An antibody Fv against an ATP-binding protein from Pseudomonadota

A lysine sat on a loop of the target, flanked in the chain by aspartates and met by glutamates from the antibody. It was the landmark of a site built mostly of loops, on an ATP-binding protein from Pseudomonadota, or possibly one domain of it. Every structure and binding change described here came from a computer model judging predicted interfaces, and none was measured.

Target: MIKNSLLAFLLIPGVALADAHGGAAVGTFDIDGQRVLVNAAQMTLYTFDKDDGATSSCYDGCAGSWPPVLAEAGAALPEGFALTERRDGTRQVTYNGQPLYLWAGDSAPGEMTGDGVGGVWHVAKP

Starting Fv: VH: EVQLEQSGAELMKPGASVKISCKATGYTSTSREIEWIKQRPGHSLEWIGEIISTSGKTYYNEKVKGKVTFTADASSNTAYMQLSSLTSEDSAVYYCARWYDEDQYWGQGTTLTVSS VL: DIELTQSPATLSVTPGDSVSLSCRASQSIYRLVHWYQQKSHESPRLLIKYSSDLESGIPSRFSGSGSGTDFTLSINSVETEDFGVYFCQQDYSYPYTFGGGTKLDIK

Modelled complex:
């Protein structure tokens, strides 16, 4: 039972299965005149050049610094987004076949401090 | 077990070119990147660059731009580094290193000696 | 380029001693630092990745810590096979760079 108006902001088309209760929601947002991919908290998402198509190569300490964007099986995702399975059976969100990550060095929405890190991490763009 | 086997030692004259190979054996999955590292006697390790074997995309240390070219042959699981216009400053041991999952593997090194 | 400054340059110890090796970065590299060991006439091998993650097959007497600019490799109760040179390496920014190394010698 929904108690108040705060939950109403979670009824965005394409994320209805996970929008209110802890599933990942993804979309686009404008930061500094650029359209970028973000999660539900409007944190910037990134791609990794060392991934093999939709197969993530980022585990352990890599995933500690670059947490994968996860979603439940059957999650409704916007156009261009899909799921790939990680080795532990969790499901990572992809965009145009590329796995998506957060950057632990970003502390607030609108930050893009992971862009260009290691030369192989890039802000994900639509 | 994953193993990286590099081509043997080379003795070269200044101005020549050389191609060093790095072959991976012991697993069937594709390595995603191969890194190349230089070490002159008594010096630290110097990162030369890397190639992402699935895409062929290359990244070079600016100091070696124009001297070094990376290639890879996925069918033989072998990466190559070519050095051109050799000088005595190129005399070093050259290592390849590859990542598989979160583990890293190193070749045995290839000693290059450039002398007139 | 990001400079990694290792200290001390040489450390002489007796087997059984515990030691700490320092690596200082010229700017924040978060936790994107890795530690390598190179024994005489051998290839380097990875010990610690991402500041504190122990590589497969590395003895638990090795540990790493730090974030930002200051990093430490610790060896608890040095064994005779631990003598050699230790390098830190960053992959936060191209070109990736190594420190100058710390030589761990038997006293």
């Amino acid at each position: 039972m929904i108690k108040n108006s705060l939950l109403a902001f979670l009824l965005i088309p394409g994320v209805a299965l996970a929008d209110a209760h802890g599933g990942a929601a993804v979309g686009t947002f404008d930061i500094d005149g650029q359209r970028v991919l973000v999660n539900a908290a409007q944190m910037t998402l990134y791609t990794f050049d060392k991934d093999d198509g939709a197969t993530s190569s980022c585990y352990d300490g890599c995933a500690g610094s670059w947490p994968p964007v996860l979603a439940e099986a059957g999650a409704a995702l916007p156009e261009g987004f899909a799921l790939t399975e990680r080795r532990d059976g969790t499901r990572q969100v992809t965009y145009n076949g590329q796995p998506l990550y957060l950057w632990a060095g970003d502390s607030a929405p609108g930050e893009m401090t992971g862009d260009g890190v290691g030369g192989v991490w890039h802000v994900a763009k639509p | 077990e994953v193993q990286l086997e590099q081509s043997g030692a080379e003795l070269m004259k200044p101005g020549a070119s050389v191609k060093i190979s790095c072959k991976a054996t012991g697993y069937t999955s594709t390595s995603r990147e191969i890194e190349w590292i230089k070490q002159r006697p008594g010096h630290s390790l110097e990162w030369i660059g890397e190639i992402i074997s699935t895409s062929g995309k290359t990244y070079y240390n600016e100091k070696v731009k124009g001297k070094v070219t990376f290639t890879a042959d996925a069918s033989s699981n072998t990466a190559y580094m070519q050095l051109s216009s050799l000088t005595s400053e190129d005399s070093a041991v050259y290592y390849c290193a590859r990542w598989y999952d979160e583990d890293q593997y190193w070749g045995q090194g290839t000693t290059l000696t450039v002398s007139s | 380029d990001i400079e990694l400054t290792q200290s001390p340059a040489t450390l002489s110890v007796t087997p059984g001693d515990s030691v700490s090796l320092s690596c200082r970065a010229s700017q924040s590299i978060y936790r994107l630092v890795h530690w390598y060991q190179q024994k005489s006439h051998e290839s380097p091998r990875l010990l610690i990745k991402y500041s504190s993650d122990l590589e497969s097959g590395i003895p638990s007497r090795f540990s790493g810590s730090g974030s930002g600019t200051d990093f430490t490799l610790s060896i608890n109760s040095v064994e005779t096979e631990d003598f050699g040179v230790y390098f830190c390496q960053q992959d936060y920014s191209y070109p990736y760079t190594f420190g100058g190394g710390t030589k761990l010698d038997i006293k």

HC and LC mark the antibody's heavy and light chains, numbered sequentially along each chain rather than by an antibody scheme. Residues without either mark belong to the target.

At the start, the heavy chain handled the charges: HC E33 and HC E50 paired with K50, HC K57 with D49, and HC D101 with R87. The light chain laid tyrosines against W103 and the glycine-rich surfaces around G61 and G118. Each round was built on, and compared with, the best design so far, called the parent.

Round 1. HC E102Q removed the charge from a CDR-H3 residue lying against the target's Y59, while LC Y30R replaced a CDR-L1 ring resting on W103 and G105. The pair was predicted to be severely damaging. The model could not place the variant reliably, so there were no new contacts to read. Losing either the acid or the aromatic surface could have been responsible.

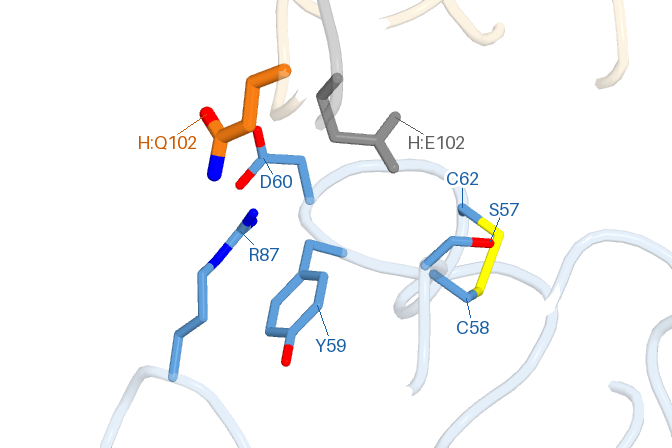
HC E102Q near the target's Y59, D60 and R87, with the variant overlaid on the parent's pose; the old side chain is gray, the new one orange and the target's residues blue. In every panel, a dashed line is a polar contact in that particular model; the text follows the consensus of the predictions, so the two can differ.

Round 2. HC D101R reversed the charge of the CDR-H3 partner of R87, and LC K49R changed a framework lysine that grazed D60. The prediction was that this would be damaging. LC R49 gained a salt bridge with D60, but HC R101 left R87 and only brushed S57. Other contacts went too, including the bridge from HC E50 to K50. Setting arginine against arginine probably cost more than the new bridge repaid.

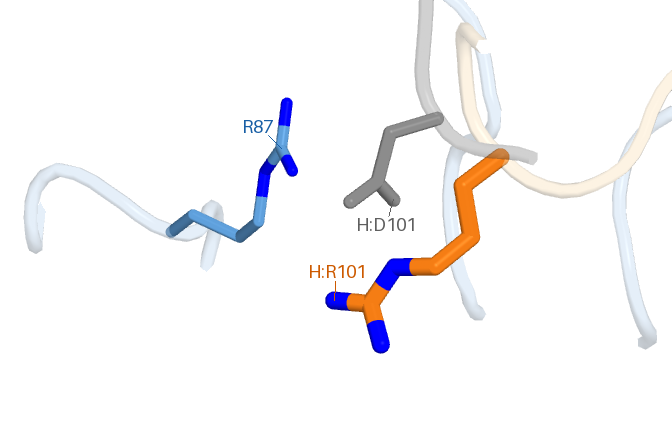
HC D101R, shown with the target's R87.

Round 3. HC I52L reshaped a CDR-H2 side chain lying against D49 and K50, and HC E102D shortened the acid beside the target's Y59. This combination was predicted to be advantageous, and it became the parent. The leucine kept the same neighbours. HC D102 now formed a salt bridge with R87, although it also pressed against the like-charged D60. The bridge was a plausible source of the gain, but neither substitution was tested alone.

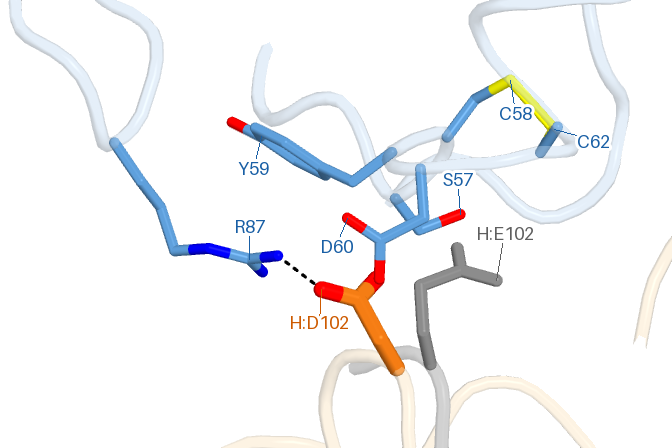
HC E102D among the target's Y59, D60 and R87.

Round 4. HC D102W put a large ring in place of the aspartate between D60 and R87. LC Y50E put an acid in place of the CDR-L2 tyrosine covering G61 and C62. Together they were predicted to be highly damaging, and no dependable binding arrangement emerged. Tryptophan could not supply a charge for R87, and glutamate offered little flat surface while bringing negative charge toward D60. Either may have mattered.

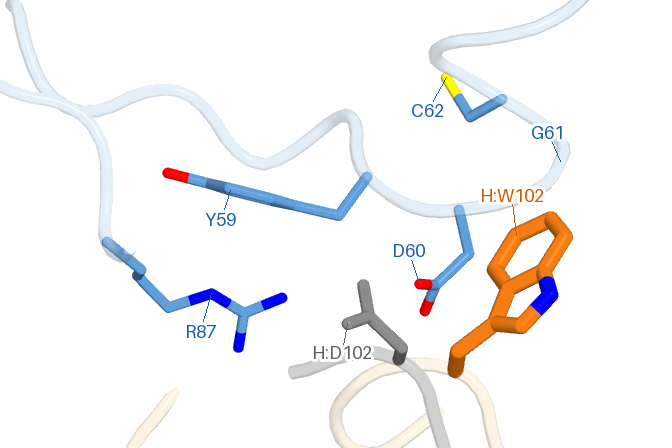
HC D102W, with the target's D60, G61 and R87 nearby.

Round 5. HC R32K changed a CDR-H1 arginine that lay against S57, hydrogen-bonded to its backbone and sat near the like-charged K50. LC Y94L replaced a CDR-L3 ring on G118 and G119. The model predicted an advantageous result, and both were carried forward. HC K32 hydrogen-bonded to S57 without crowding K50, and LC L94 rested on G119. The starting contacts of HC K57 with D49 and HC Y59 with V120, which had lapsed, returned. Less repulsion, a smaller side chain on the glycines, or both may have let the antibody settle better.

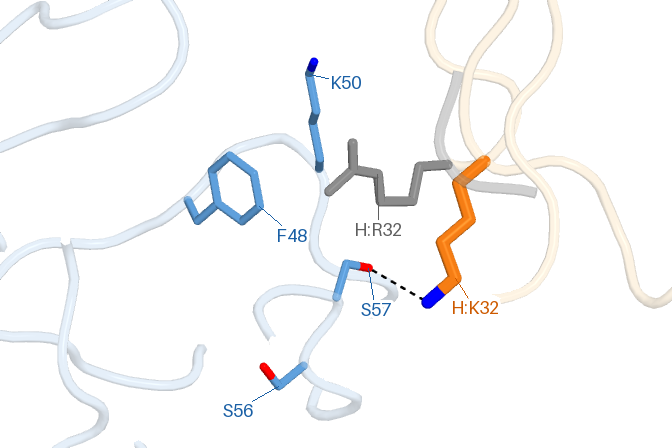
HC R32K beside the target's K50 and S57.

Round 6. HC Y59W enlarged a CDR-H2 tyrosine that hydrogen-bonded to D49 and leaned on V120, while LC L94F put a ring back where leucine met G119. A heavily damaging effect was predicted. The tryptophan touched D49 and V120 but made no hydrogen bond, and the phenylalanine covered G118 and G119. HC L52 came away from D49, and HC T54 from D52. The extra bulk may have shifted CDR-H2 out of position.

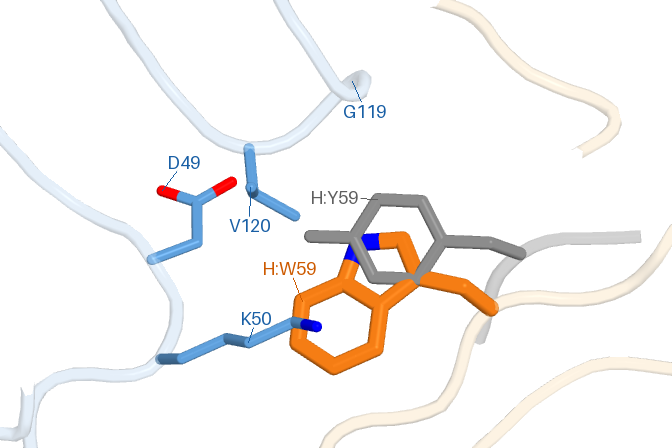
HC Y59W, drawn with the target's D49 and V120.

Round 7. HC Y59F removed only the hydroxyl from that tyrosine, the group suited to bonding with D49. LC L32A trimmed a CDR-L1 leucine that lightly touched S65, W66, W103 and V117. These trims were predicted to be very damaging, leaving no trustworthy model of the complex. The hydroxyl again looked important, although a hollow left by the leucine could also have explained the result.

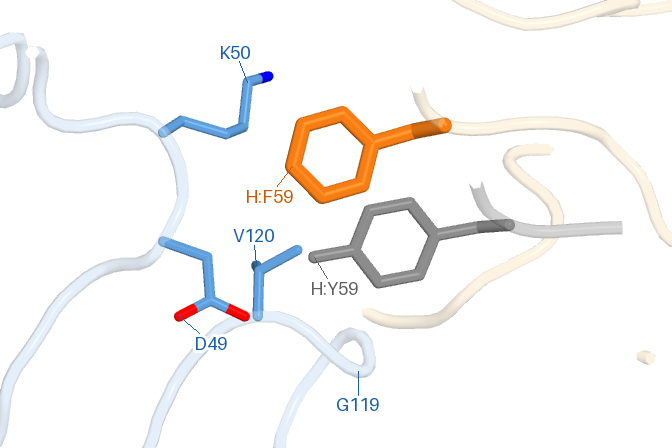
HC Y59F next to the target's D49 and V120.

Round 8. HC D102Y exchanged the acid that paired with R87, close to D60, for a ring. LC Y50N exchanged the ring on G61 and C62 for a small amide. The outcome was predicted to be strongly damaging. HC Y102 lay against D60 and G61, with no bridge to R87, and LC N50 hardly reached G61. LC D53 lost its hydrogen bond to the G61 backbone, and HC T54 left D52. Relieving the repulsion with D60 apparently could not offset these losses.

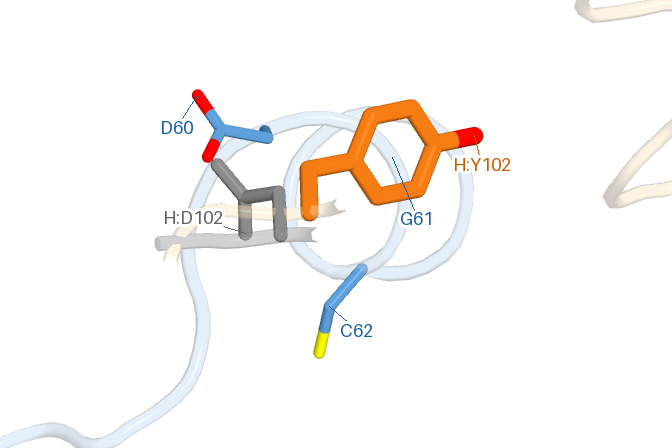
HC D102Y by the target's D60, G61 and C62, with the parent superimposed on the variant's pose.

Round 9. HC T54H replaced the threonine touching D52, and HC Y59R replaced the tyrosine spanning D49 and V120. In the prediction, this CDR-H2 pair was damaging. The arginine formed a salt bridge with D49 but gave up V120, and the histidine found no stable partner. LC D53 came to touch D60, while HC L52 lost both D49 and K50. A charge pair seemed a poor exchange for close fit along this loop.

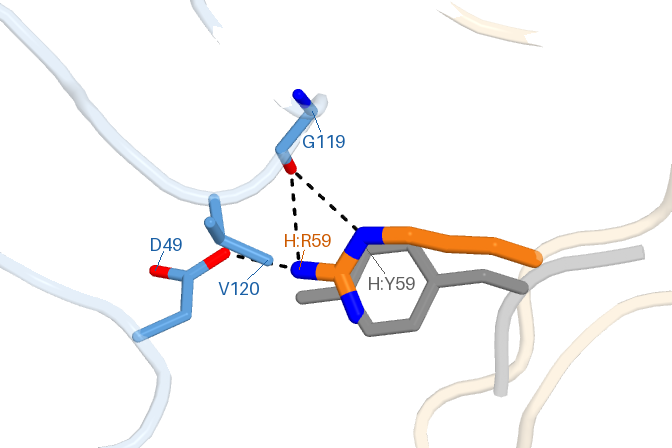
HC Y59R with the target's D49, G119 and V120.

Round 10. HC K57H changed the CDR-H2 lysine paired with D49, and LC Y30I changed the tyrosine lying across W103 and G105. The variant was predicted to be badly damaging to binding. Histidine, shorter and mostly uncharged, made no lasting contact, and isoleucine kept W103 but missed G105. New contacts from HC K32 to D52 and from LC Y92 to W103 did not compensate. Reach probably mattered at one or both positions.

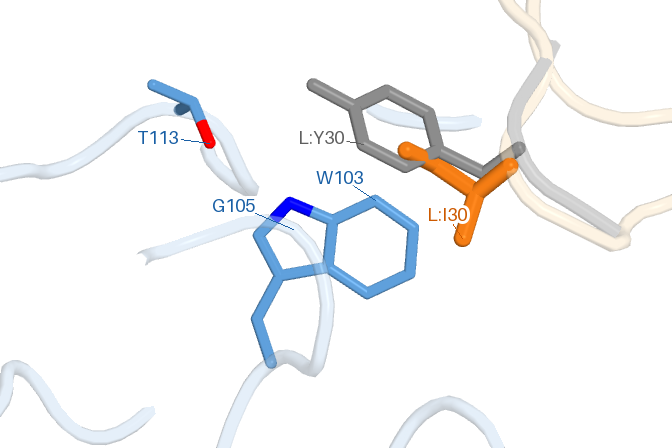
LC Y30I against the target's W103 and G105.

Round 11. LC Y50W enlarged the ring on G61 and C62, and LC L94H put a polar ring in place of the leucine on G119. Predicted binding suffered greatly, marking the pair as damaging. Yet the tryptophan kept both neighbours, the histidine covered G118 and G119 and hydrogen-bonded to the G118 backbone, and HC T30 gained a hydrogen bond to D52. The contacts did not explain this result.

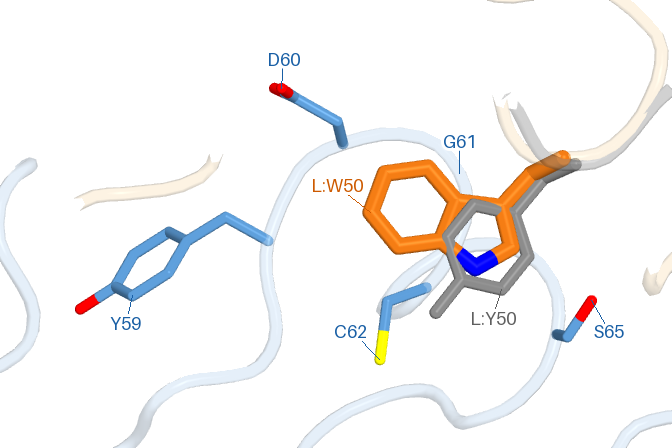
LC Y50W alongside the target's G61 and C62.

Round 12. HC E33K reversed a CDR-H1 charge that lay against K50 and paired with it. LC Y92K replaced a CDR-L3 tyrosine that rested on V117 and shared a main-chain hydrogen bond with G118. The lysines were predicted to be profoundly damaging, and the antibody's position became uncertain. Repulsion from K50 was a likely cause, though losing the ring on V117 may have contributed.

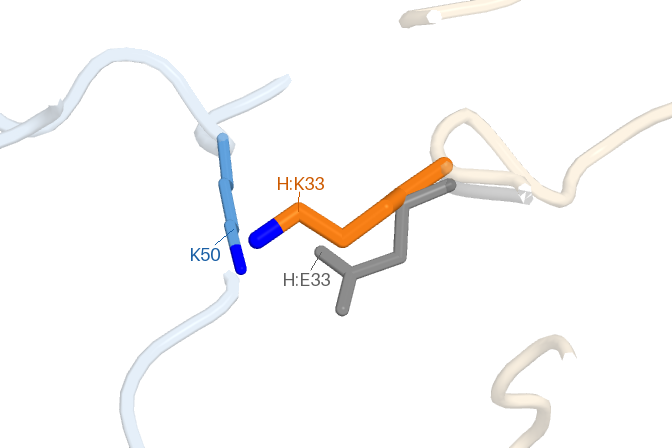
HC E33K and the target's K50, with the variant overlaid on the parent's pose.

Round 13. LC Y30R again replaced the ring on W103 and G105, this time with LC S93P, at a CDR-L3 serine that skimmed G118. This too was predicted to be severely damaging, with no credible placement. Both variants carrying LC R30 had ended this way, casting suspicion on the arginine. Proline, however, could have distorted the neighbouring main chain that bonded to G118.

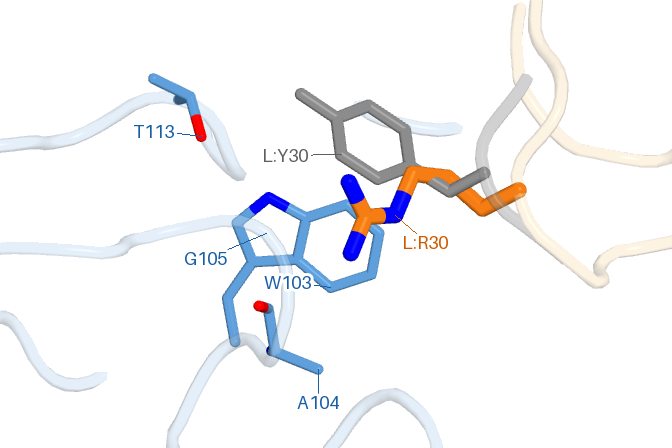
LC Y30R near the target's W103 and G105.

Round 14. HC T54Q lengthened the polar residue touching D52, and LC D91H replaced a CDR-L3 acid in faint contact with G118. The substitutions were predicted to be tolerated, with essentially no change, so the parent stayed. Glutamine still met D52, and histidine still only grazed G118. Neither original side chain appeared essential.

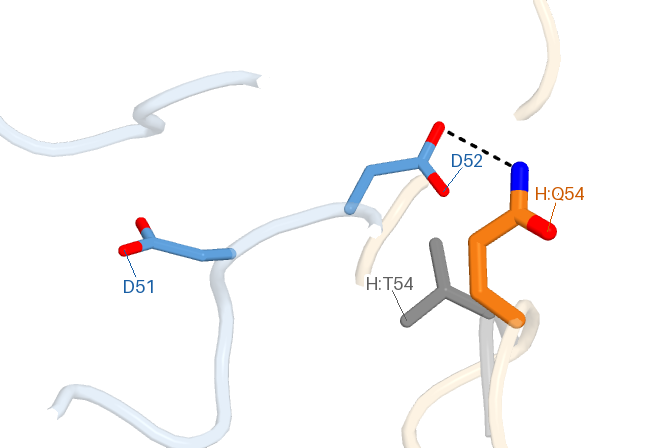
HC T54Q beside the target's D51 and D52.

Round 15. LC S51A changed a CDR-L2 serine with no consistent target contact, and LC D91I made the residue near G118 hydrophobic. The pair was predicted to be advantageous and was kept. The alanine stayed clear of the target and the isoleucine remained marginal, while HC K32 gained a salt bridge with D52. Direct contacts at the substituted positions did not account for the gain, which may have come from subtly reshaped loops.

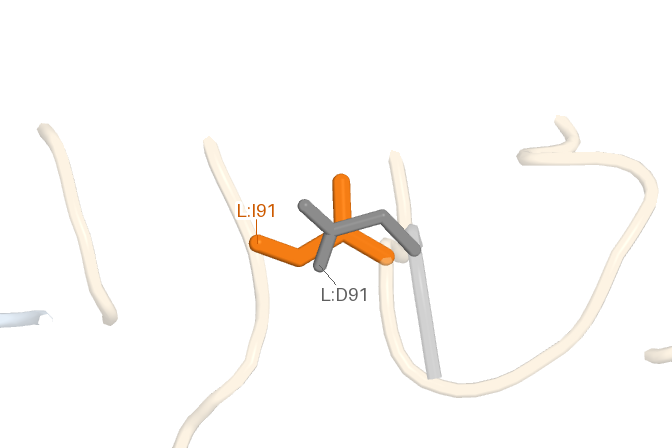
LC D91I, with no target residue close enough to be drawn.

That variant was the best overall, carrying HC R32K, HC I52L, HC E102D, LC S51A, LC D91I and LC Y94L. Its predicted binding was far better than that of the start, and its interface was modelled with confidence.

Final Fv: VH: EVQLEQSGAELMKPGASVKISCKATGYTSTSKEIEWIKQRPGHSLEWIGEILSTSGKTYYNEKVKGKVTFTADASSNTAYMQLSSLTSEDSAVYYCARWYDDDQYWGQGTTLTVSS VL: DIELTQSPATLSVTPGDSVSLSCRASQSIYRLVHWYQQKSHESPRLLIKYASDLESGIPSRFSGSGSGTDFTLSINSVETEDFGVYFCQQIYSLPYTFGGGTKLDIK

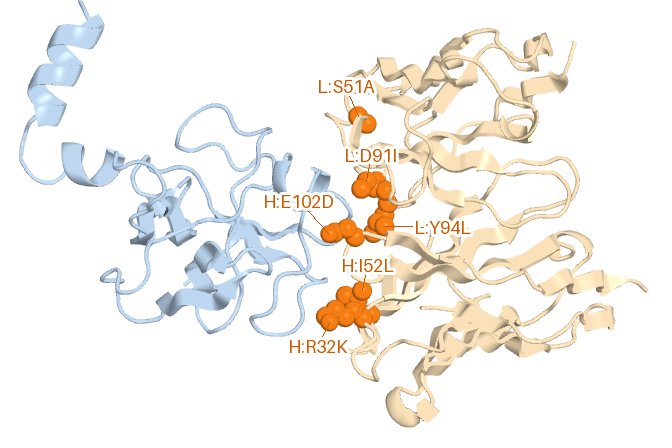
The whole final complex, with the target pale blue, the antibody pale orange and side chains that differ from the start as orange spheres.

Since substitutions came in pairs, the lessons for individual positions remained inferences. On the charged side, the predictions favored acids at HC 33 and HC 50 for K50, aspartates at HC 101 and HC 102 for R87, and lysines at HC 57 for D49 and HC 32 for D52. Leucine at HC 52 fitted against D49 and K50, and tyrosine at HC 59 offered both a hydroxyl for D49 and a ring for V120.

On the other side, they favored tyrosines at LC 30 on W103 and G105, LC 50 on G61 and C62, and LC 92 on V117. Leucines suited LC 32 by W103 and LC 94 by G119, while LC D53 and LC Y96 bonded to exposed glycine backbone. HC 54 and LC 91 left some room for variation. The predictions argued against positive charges facing K50 or R87, rings at HC 102 or LC 94, and replacing the interface tyrosines at HC 59, LC 30 and LC 50, even with larger residues.